# Mutating a nanobody against GL20777

The surface this nanobody covers on GL20777, a protein from the pseudoobscura subgroup of fruit flies, combines helices and loops. The helices present a hydrophobic patch of phenylalanine, isoleucine and methionine, while an adjoining loop offers backbone for hydrogen bonding.

Target sequence: MPCTILLLIQPDERLEKRTYARFQSIDDCVNRVFAIYESLLERKYPEMPVIHYDIAELFDFMDELKDIVCLVQQEGASEYVPRNKQWIKEQIFANMGRTFKKERKSWEEEA

Starting nanobody: ELQLVESGGGLVQAGGSLTVSCAASGFTFSKYFMGWSRQAPGKERELVAGISGNGSPLYADTVKGRFTISRDNAKNTLYLQMNSLKPEDTAMYYCARPSLPPGSYGRAYYYWGQGTQVTVSG

In silico complex, binder last:
Amino acid sequence: MPCTILLLIQPDERLEKRTYARFQSIDDCVNRVFAIYESLLERKYPEMPVIHYDIAELFDFMDELKDIVCLVQQEGASEYVPRNKQWIKEQIFANMGRTFKKERKSWEEEA
Amino acid sequence: ELQLVESGGGLVQAGGSLTVSCAASGFTFSKYFMGWSRQAPGKERELVAGISGNGSPLYADTVKGRFTISRDNAKNTLYLQMNSLKPEDTAMYYCARPSLPPGSYGRAYYYWGQGTQVTVSG
């Protein structure tokens, strides 16, 4: 179902560092959150081209932000509904469930 | 070597309850997000519940309110308590540890066990 989602992030106590981005789907918003964290990993470890991470590391990163919130406007609605960090974590989990169904890798398979 | 071993599956009547367990070894269990997936006959595997190292749970909508995921980090054991079971919950249940490569955007690789069968008769 189409919607408008505003993702607002304040990385630390400095108000001028707040950022805002607009998306037309929950999945695009979630992908932006993944991209933000993965950019941090690339900056932190520039000489390590393939680093697997655990989803708990992303959730810890989100917890370290001063603020992260979504404002969601459903198609046809006039109001934005605020959604907190826990709701965003739930959307990340749901996104993993949808991706899991579409693409799978198994380390238990033998050559 | 990483191992995940599920147990506790069985036959249960609709409306009943069952708890499945997963014994984990070969990694620092308490540091990792763990999950349960399931696969019904003729269907694709689906993720049903997850839990962070500190015990914060997440659920798929299809099981919210009926299933409870928990972990005992001292025993390296993951649990899924299933209440109000329905015939559509019949599946092989797998313990899972997701791993996210860069650029994956949530397309995780999973370590899986061999599974434990849960059969709900109506």
């Amino acid at each position: 179902m189409p919607c408008t989602i505003l993702l607002l992030i304040q990385p630390d106590e400095r108000l001028e560092k707040r950022t805002y981005a607009r998306f037309q789907s929950i999945d695009d918003c979630v992908n932006r959150v993944f991209a933000i964290y993965e950019s941090l990993l690339e900056r932190k470890y520039p000489e390590m081209p393939v680093i697997h991470y655990d989803i708990a590391e992303l959730f810890d990163f989100m917890d370290e932000l001063k603020d992260i919130v979504c404002l969601v406007q459903q198609e046809g609605a006039s109001e934005y509904v605020p959604r907190n960090k826990q709701w965003i974590k739930e959307q990340i989990f749901a996104n993993m469930g949808r991706t899991f169904k579409k693409e799978r890798k198994s380390w238990e398979e033998e050559a | 070597e990483l191992q995940l071993v599920e147990s506790g599956g069985g036959l249960v009547q609709a409306g009943g309850s069952l708890t499945v367990s997963c014994a984990a070894s070969g990694f620092t269990f308490s540091k990792y997000f763990m999950g349960w997936s399931r696969q019904a006959p003729g269907k694709e595997r689906e993720l049903v519940a997850g839990i962070s190292g500190n015990g914060s749970p997440l659920y798929a909508d299809t099981v919210k309110g009926r299933f409870t995921i928990s972990r005992d980090n001292a025993k390296n054991t993951l649990y899924l308590q299933m209440n109000s079971l329905k015939p559509e919950d019949t599946a092989m249940y797998y313990c899972a540890r997701p791993s996210l490569p860069p650029g994956s955007y949530g397309r995780a690789y999973y370590y899986w066990g061999q599974g434990t069968q849960v059969t709900v008769s109506g």

Residues are numbered sequentially along each chain, without an antibody numbering scheme. All structures and outcomes here were computed, and none was confirmed by experiment.

In the starting model, the nanobody used all three binding loops (CDR1, CDR2 and CDR3) and part of its framework. Each mutant was built on the best design so far, called the baseline, and compared with it.

## Pro101Arg

Pro101Arg, in CDR3, increased predicted affinity and became the baseline. Proline had rested against target His52, whereas arginine only grazed target Glu38, Ile51, His52, Tyr53 and Trp107. Next door, binder Pro102 gained packing on target Glu38 and Tyr53, and framework Glu44 reached target Lys101. Removing one of two consecutive prolines may have let the loop settle more comfortably.

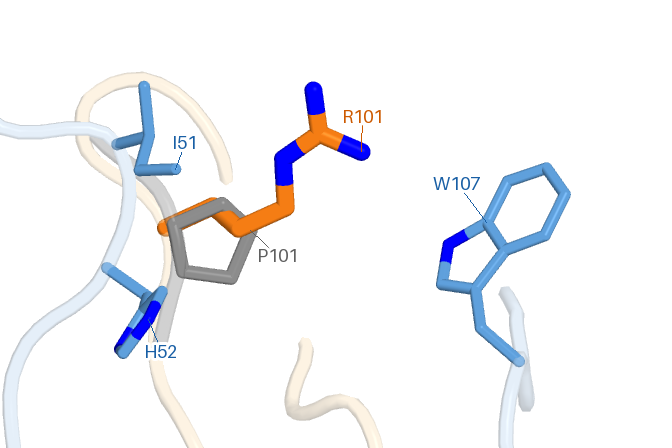
Pro101Arg near target Ile51, His52 and Trp107, with the old side chain gray, the new one orange and target residues blue. Throughout, dashed lines are the polar contacts of just the one model drawn; the description keeps to bonds found in a majority of the models.

## Tyr110Phe

Tyr110Phe, in CDR3, left predicted affinity about the same and was not kept. Without its hydroxyl, the ring still lay against target Phe100 and also reached Met96. Binder Gly106 gained a backbone hydrogen bond to target Thr99, but the extra contacts brought no evident benefit.

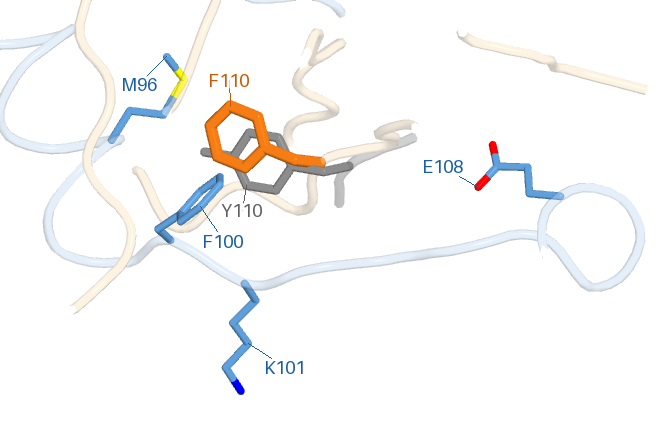
Tyr110Phe beside target Met96, Phe100, Lys101 and Glu108.

## Tyr110Trp and Tyr111Arg

The CDR3 pair Tyr110Trp and Tyr111Arg ranked about level with the baseline, which stayed in place. Tryptophan retained target Phe100 and added Met96. Arginine met target Trp107 and Glu108, where tyrosine had lacked a steady partner. Meanwhile, binder Glu44 lost target Lys101.

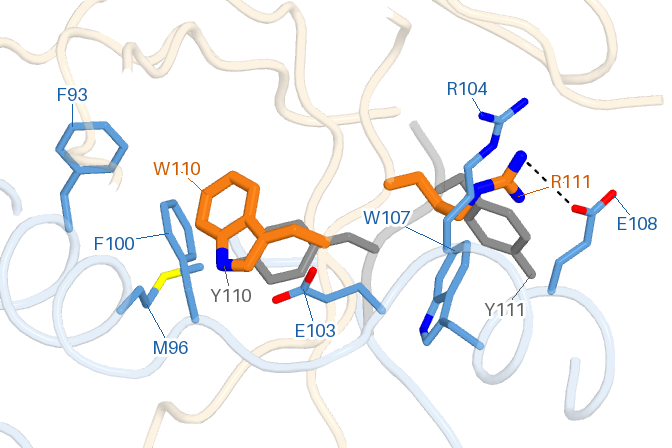
Tyr110Trp and Tyr111Arg among target residues including Met96, Phe100, Trp107 and Glu108.

## Pro57Asn

In CDR2, Pro57Asn was predicted to weaken binding and was dropped. Both side chains merely brushed target Gln86. Farther away, binder Tyr109 lost target Trp107 while binder Tyr110 gained target Met96. The local contacts do not explain the result, though proline's rigidity may have helped shape CDR2.

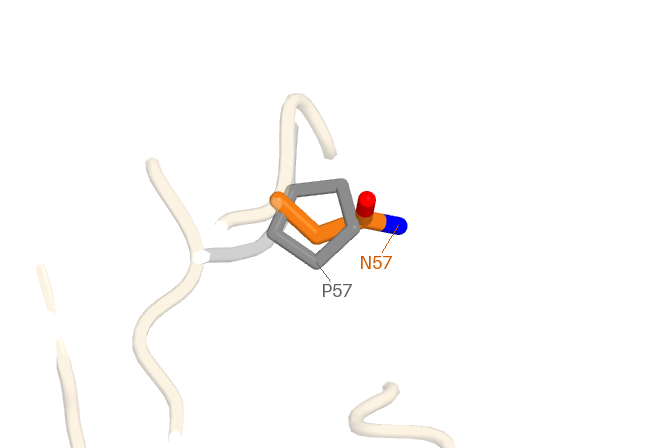
Pro57Asn, with no target residue close enough to be drawn.

## Ser52Asn and Tyr109Lys

Together, Ser52Asn in CDR2 and Tyr109Lys in CDR3 were predicted to strengthen binding, and both joined Pro101Arg in the baseline. Asparagine packed against target Ala56, where serine had made no consistent contact, and lysine took over tyrosine's contact with target Trp107.

The gain came despite lost contacts, including a salt bridge from binder Lys64 to target Glu90. Neither mutation was tried alone, so the credit cannot be divided.

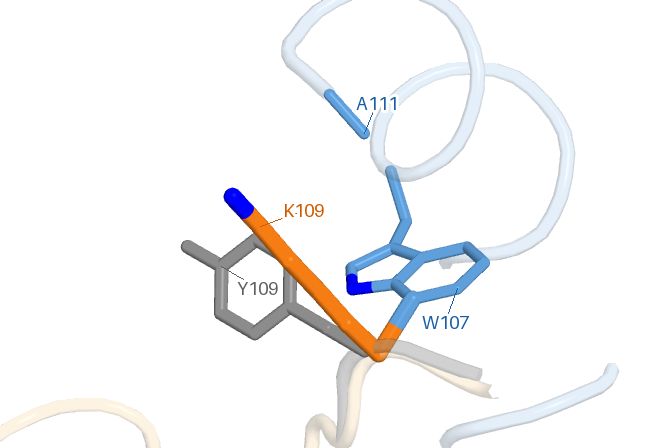
Tyr109Lys near target Trp107 and Ala111.

## Asn52Phe

Predicted affinity decreased with Asn52Phe, so CDR2 kept its asparagine. The ring reached beyond target Ala56 to Ile55 and Phe59, but binder Phe33 lost its own contact with Phe59. The newcomer may have competed for a surface that was already well occupied.

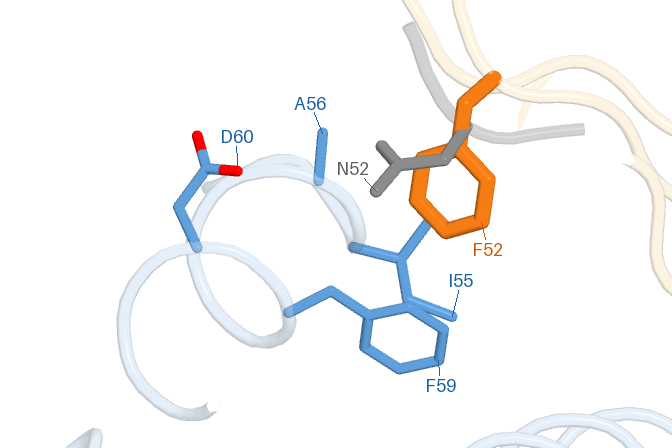
Asn52Phe with target Ile55, Ala56, Phe59 and Asp60.

## Phe33Leu and Pro102Tyr

The mutant combining Phe33Leu in CDR1 with Pro102Tyr in CDR3 ranked far lower and was discarded. Leucine still touched target Ile55 and Phe59, but lost phenylalanine's contact with Phe93 and its backbone hydrogen bond to Asp54. Tyrosine gained hydrogen bonds to target Glu42 and the Ile51 backbone while giving up proline's packing on Tyr53.

The nanobody also shifted on the target. Either mutation, or both, could have been responsible.

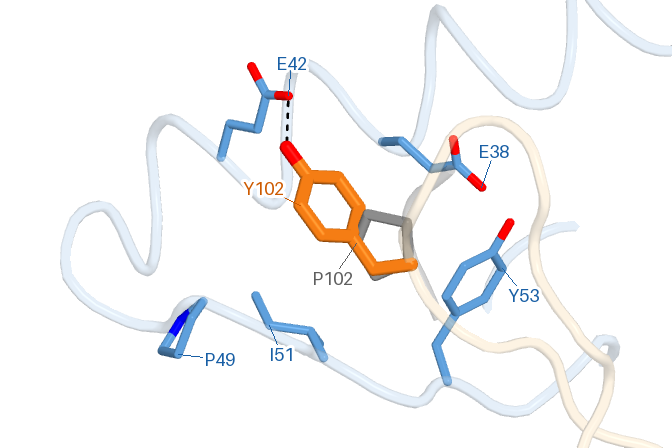
Pro102Tyr with target Glu38, Glu42, Pro49, Ile51 and Tyr53.

## Leu100Asn

Leu100Asn, in CDR3, was predicted to diminish binding greatly and was set aside. Leucine had packed against target Tyr53 and Ile55 while forming a backbone-to-backbone hydrogen bond with Tyr53. With asparagine, the nanobody could not be placed reliably. A polar amide is probably a poor substitute for leucine against these largely nonpolar side chains.

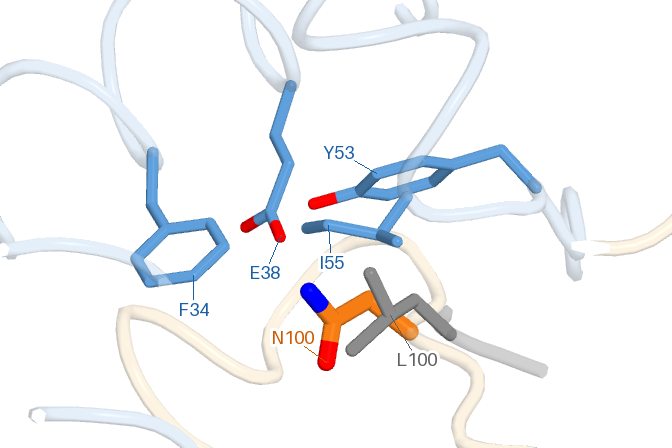
Leu100Asn near target Phe34, Glu38, Tyr53 and Ile55.

## Arg107Gln

Arg107Gln made little difference to predicted affinity, and the baseline stood. Glutamine leaned on target Thr99 just as arginine had, suggesting that this CDR3 contact did not depend on a positive charge.

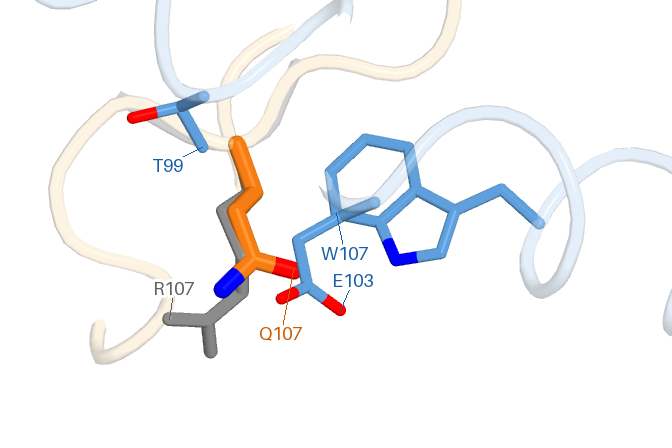
Arg107Gln beside target Thr99, Glu103 and Trp107.

## Leu100Thr

With Leu100Thr, predicted affinity was far lower, and leucine stayed. Threonine preserved both the backbone hydrogen bond and the packing with target Tyr53, but no longer reached Ile55. Elsewhere, CDR3 lost contacts with target Thr99 and Trp107. The backbone bond apparently could not make up for a shorter, more polar side chain.

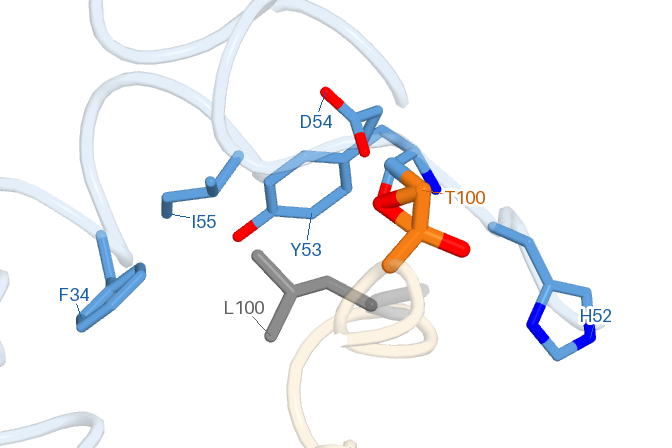
Leu100Thr with target Phe34, His52, Tyr53, Asp54 and Ile55.

## Tyr105Met

The CDR3 mutant Tyr105Met ranked about the same and was not carried forward. Tyrosine had rested on target Ala35, and methionine instead met Asn31, about a helical turn away. One modest contact seems to have substituted for another.

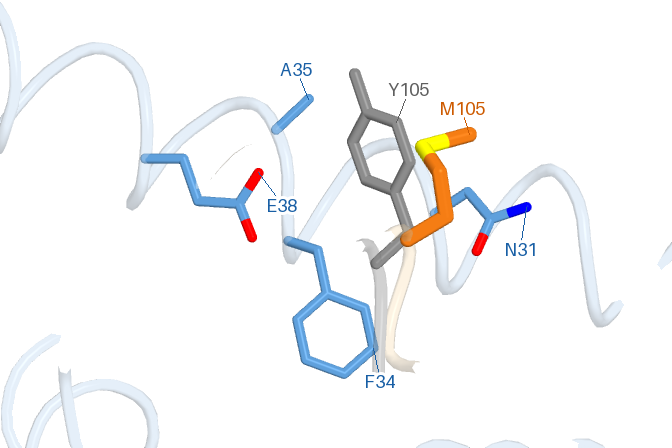
Tyr105Met alongside target Asn31, Phe34, Ala35 and Glu38.

## Tyr32Gly

Tyr32Gly, in CDR1, lowered predicted affinity and was not retained. The tyrosine had packed against target Asp54, which glycine scarcely reached. New salt bridges appeared, including one from binder Arg97 to that same aspartate, but did not compensate. Lost packing or a more flexible loop could account for the decline.

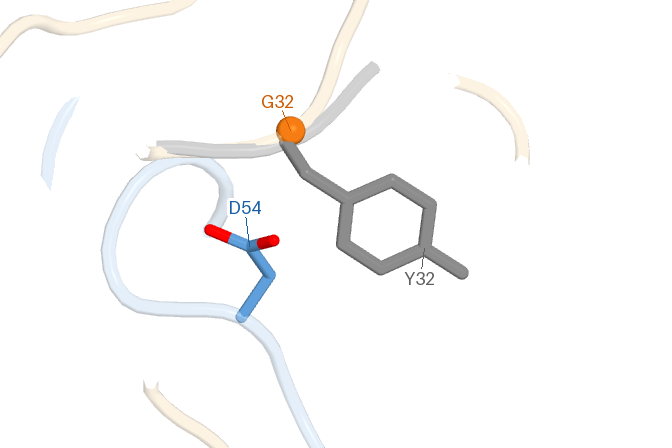
Tyr32Gly next to target Asp54.

## Phe33Val

Predicted affinity decreased sharply with Phe33Val, leaving the baseline unchanged. Phenylalanine had spanned target Ile55, Phe59 and Phe93, with a backbone hydrogen bond to Asp54. The valine mutant yielded no dependable arrangement of the complex, plausibly because its short, branched side chain could not cover that patch.

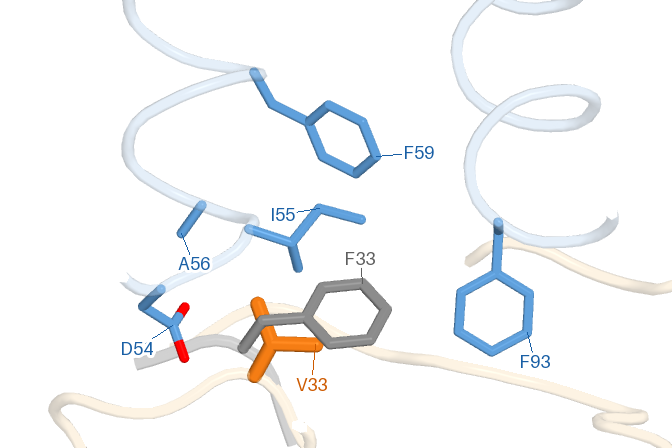
Phe33Val with target Asp54, Ile55, Ala56, Phe59 and Phe93.

## Leu100Lys

Leu100Lys ranked far below the baseline and was dropped. Where leucine had sat against target Tyr53 and Ile55, lysine left the binding geometry too uncertain to assign contacts. Despite its long hydrocarbon stem, lysine ends in a charge that would probably be costly to bury here.

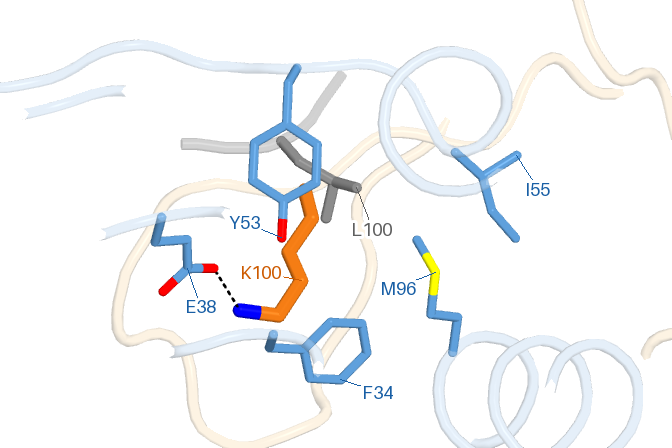
Leu100Lys among target Phe34, Glu38, Tyr53, Ile55 and Met96.

## Tyr110Val

Predicted affinity held roughly steady with Tyr110Val, which was not adopted. Valine maintained the contact with target Phe100, although binder Leu47 lost target Met96 and binder Lys109 lost target Trp107. This CDR3 position apparently did not require an aromatic ring.

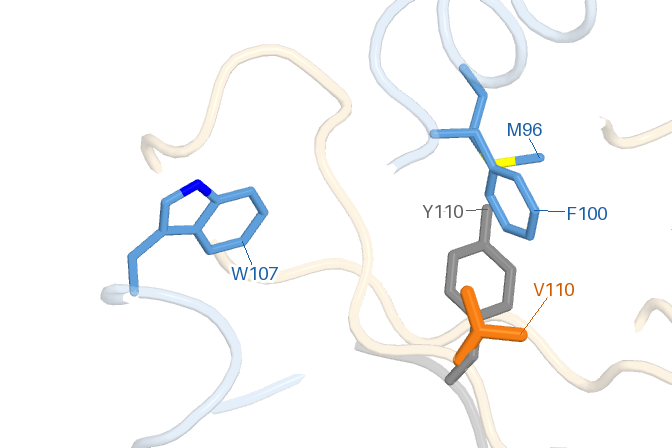
Tyr110Val near target Met96, Phe100 and Trp107.

## Phe33Tyr

Phe33Tyr was predicted to weaken binding greatly, so phenylalanine remained. Tyrosine kept the backbone hydrogen bond to target Asp54 and the packing on Ile55 and Phe59, but lost Phe93, as leucine had in the earlier double mutant. The added hydroxyl may have been too bulky or too polar for this hydrophobic site.

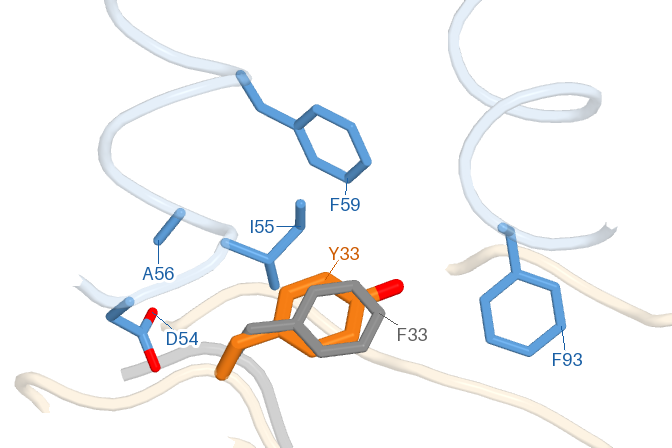
Phe33Tyr beside target Asp54, Ile55, Ala56, Phe59 and Phe93.

## Leu100Ile and Arg107Lys

Pairing Leu100Ile with Arg107Lys in CDR3 gave lower predicted affinity, and neither was kept. Isoleucine reproduced leucine's contacts with target Tyr53 and Ile55, and lysine replaced arginine against target Thr99, so the contacts offer no clear explanation. The earlier mutants make isoleucine's different branching the likelier cause, but this pair did not isolate it.

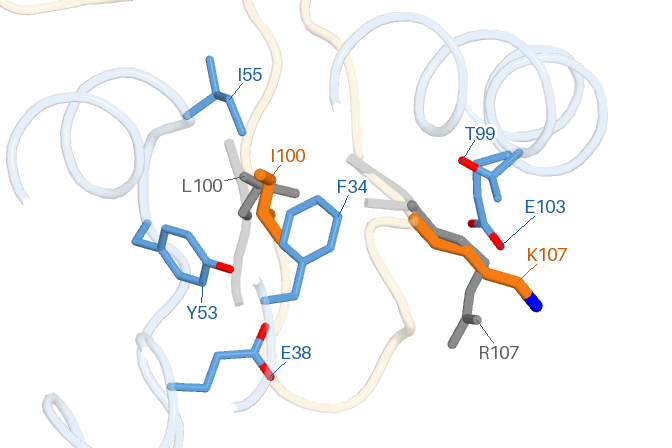
Leu100Ile and Arg107Lys with target residues including Tyr53, Ile55, Thr99 and Glu103.

## Gly53Ser

Gly53Ser, in CDR2, was predicted to boost binding and entered the baseline. Glycine had no steady partner, and serine made only glancing contact with target Ala56. That alone hardly explains the gain, although serine may have helped by restricting the loop's flexibility.

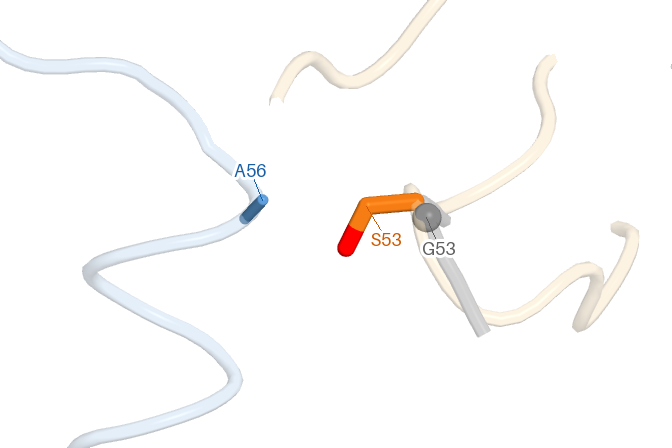
Gly53Ser next to target Ala56.

## The resulting nanobody

The best design carried Ser52Asn, Gly53Ser, Pro101Arg and Tyr109Lys. It ranked far higher than the starting nanobody, and its interface was predicted with confidence.

Final sequence: ELQLVESGGGLVQAGGSLTVSCAASGFTFSKYFMGWSRQAPGKERELVAGINSNGSPLYADTVKGRFTISRDNAKNTLYLQMNSLKPEDTAMYYCARPSLRPGSYGRAKYYWGQGTQVTVSG

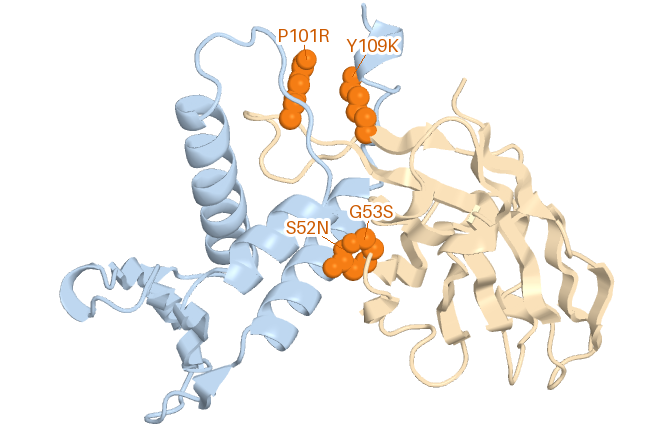
The final complex, with the target pale blue, the binder pale orange and the side chains that differ from the start as orange spheres.

## What this target wants from a binder

Above all, the predictions favor two closely fitted hydrophobic anchors. Binder Phe33 covered target Ile55, Phe59 and Phe93, while binder Leu100 lay against target Tyr53 and Ile55. Each also made a backbone hydrogen bond to the target's loop. Every mutant that altered either anchor ranked lower, usually by a wide margin.

Around them, the predictions favor keeping binder Tyr32 against target Asp54 and keeping Pro57 in CDR2. They prefer serine to glycine at binder position 53, arginine to proline at 101, and Asn52 with Lys109 as a pair. Binder positions 105, 107 and 110 were more permissive, accepting other side chains without clear gain or loss. Framework Arg45, Leu47 and Trp112 also gathered around target Phe100, though their importance was not tested.

The changes to avoid, by these predictions, are a smaller or hydroxyl-bearing side chain at binder position 33, a polar or charged one at 100, and a bulky ring at 52. Extra contacts alone did not reliably raise predicted affinity, and the favored designs left both anchors intact while adjusting the loops around them.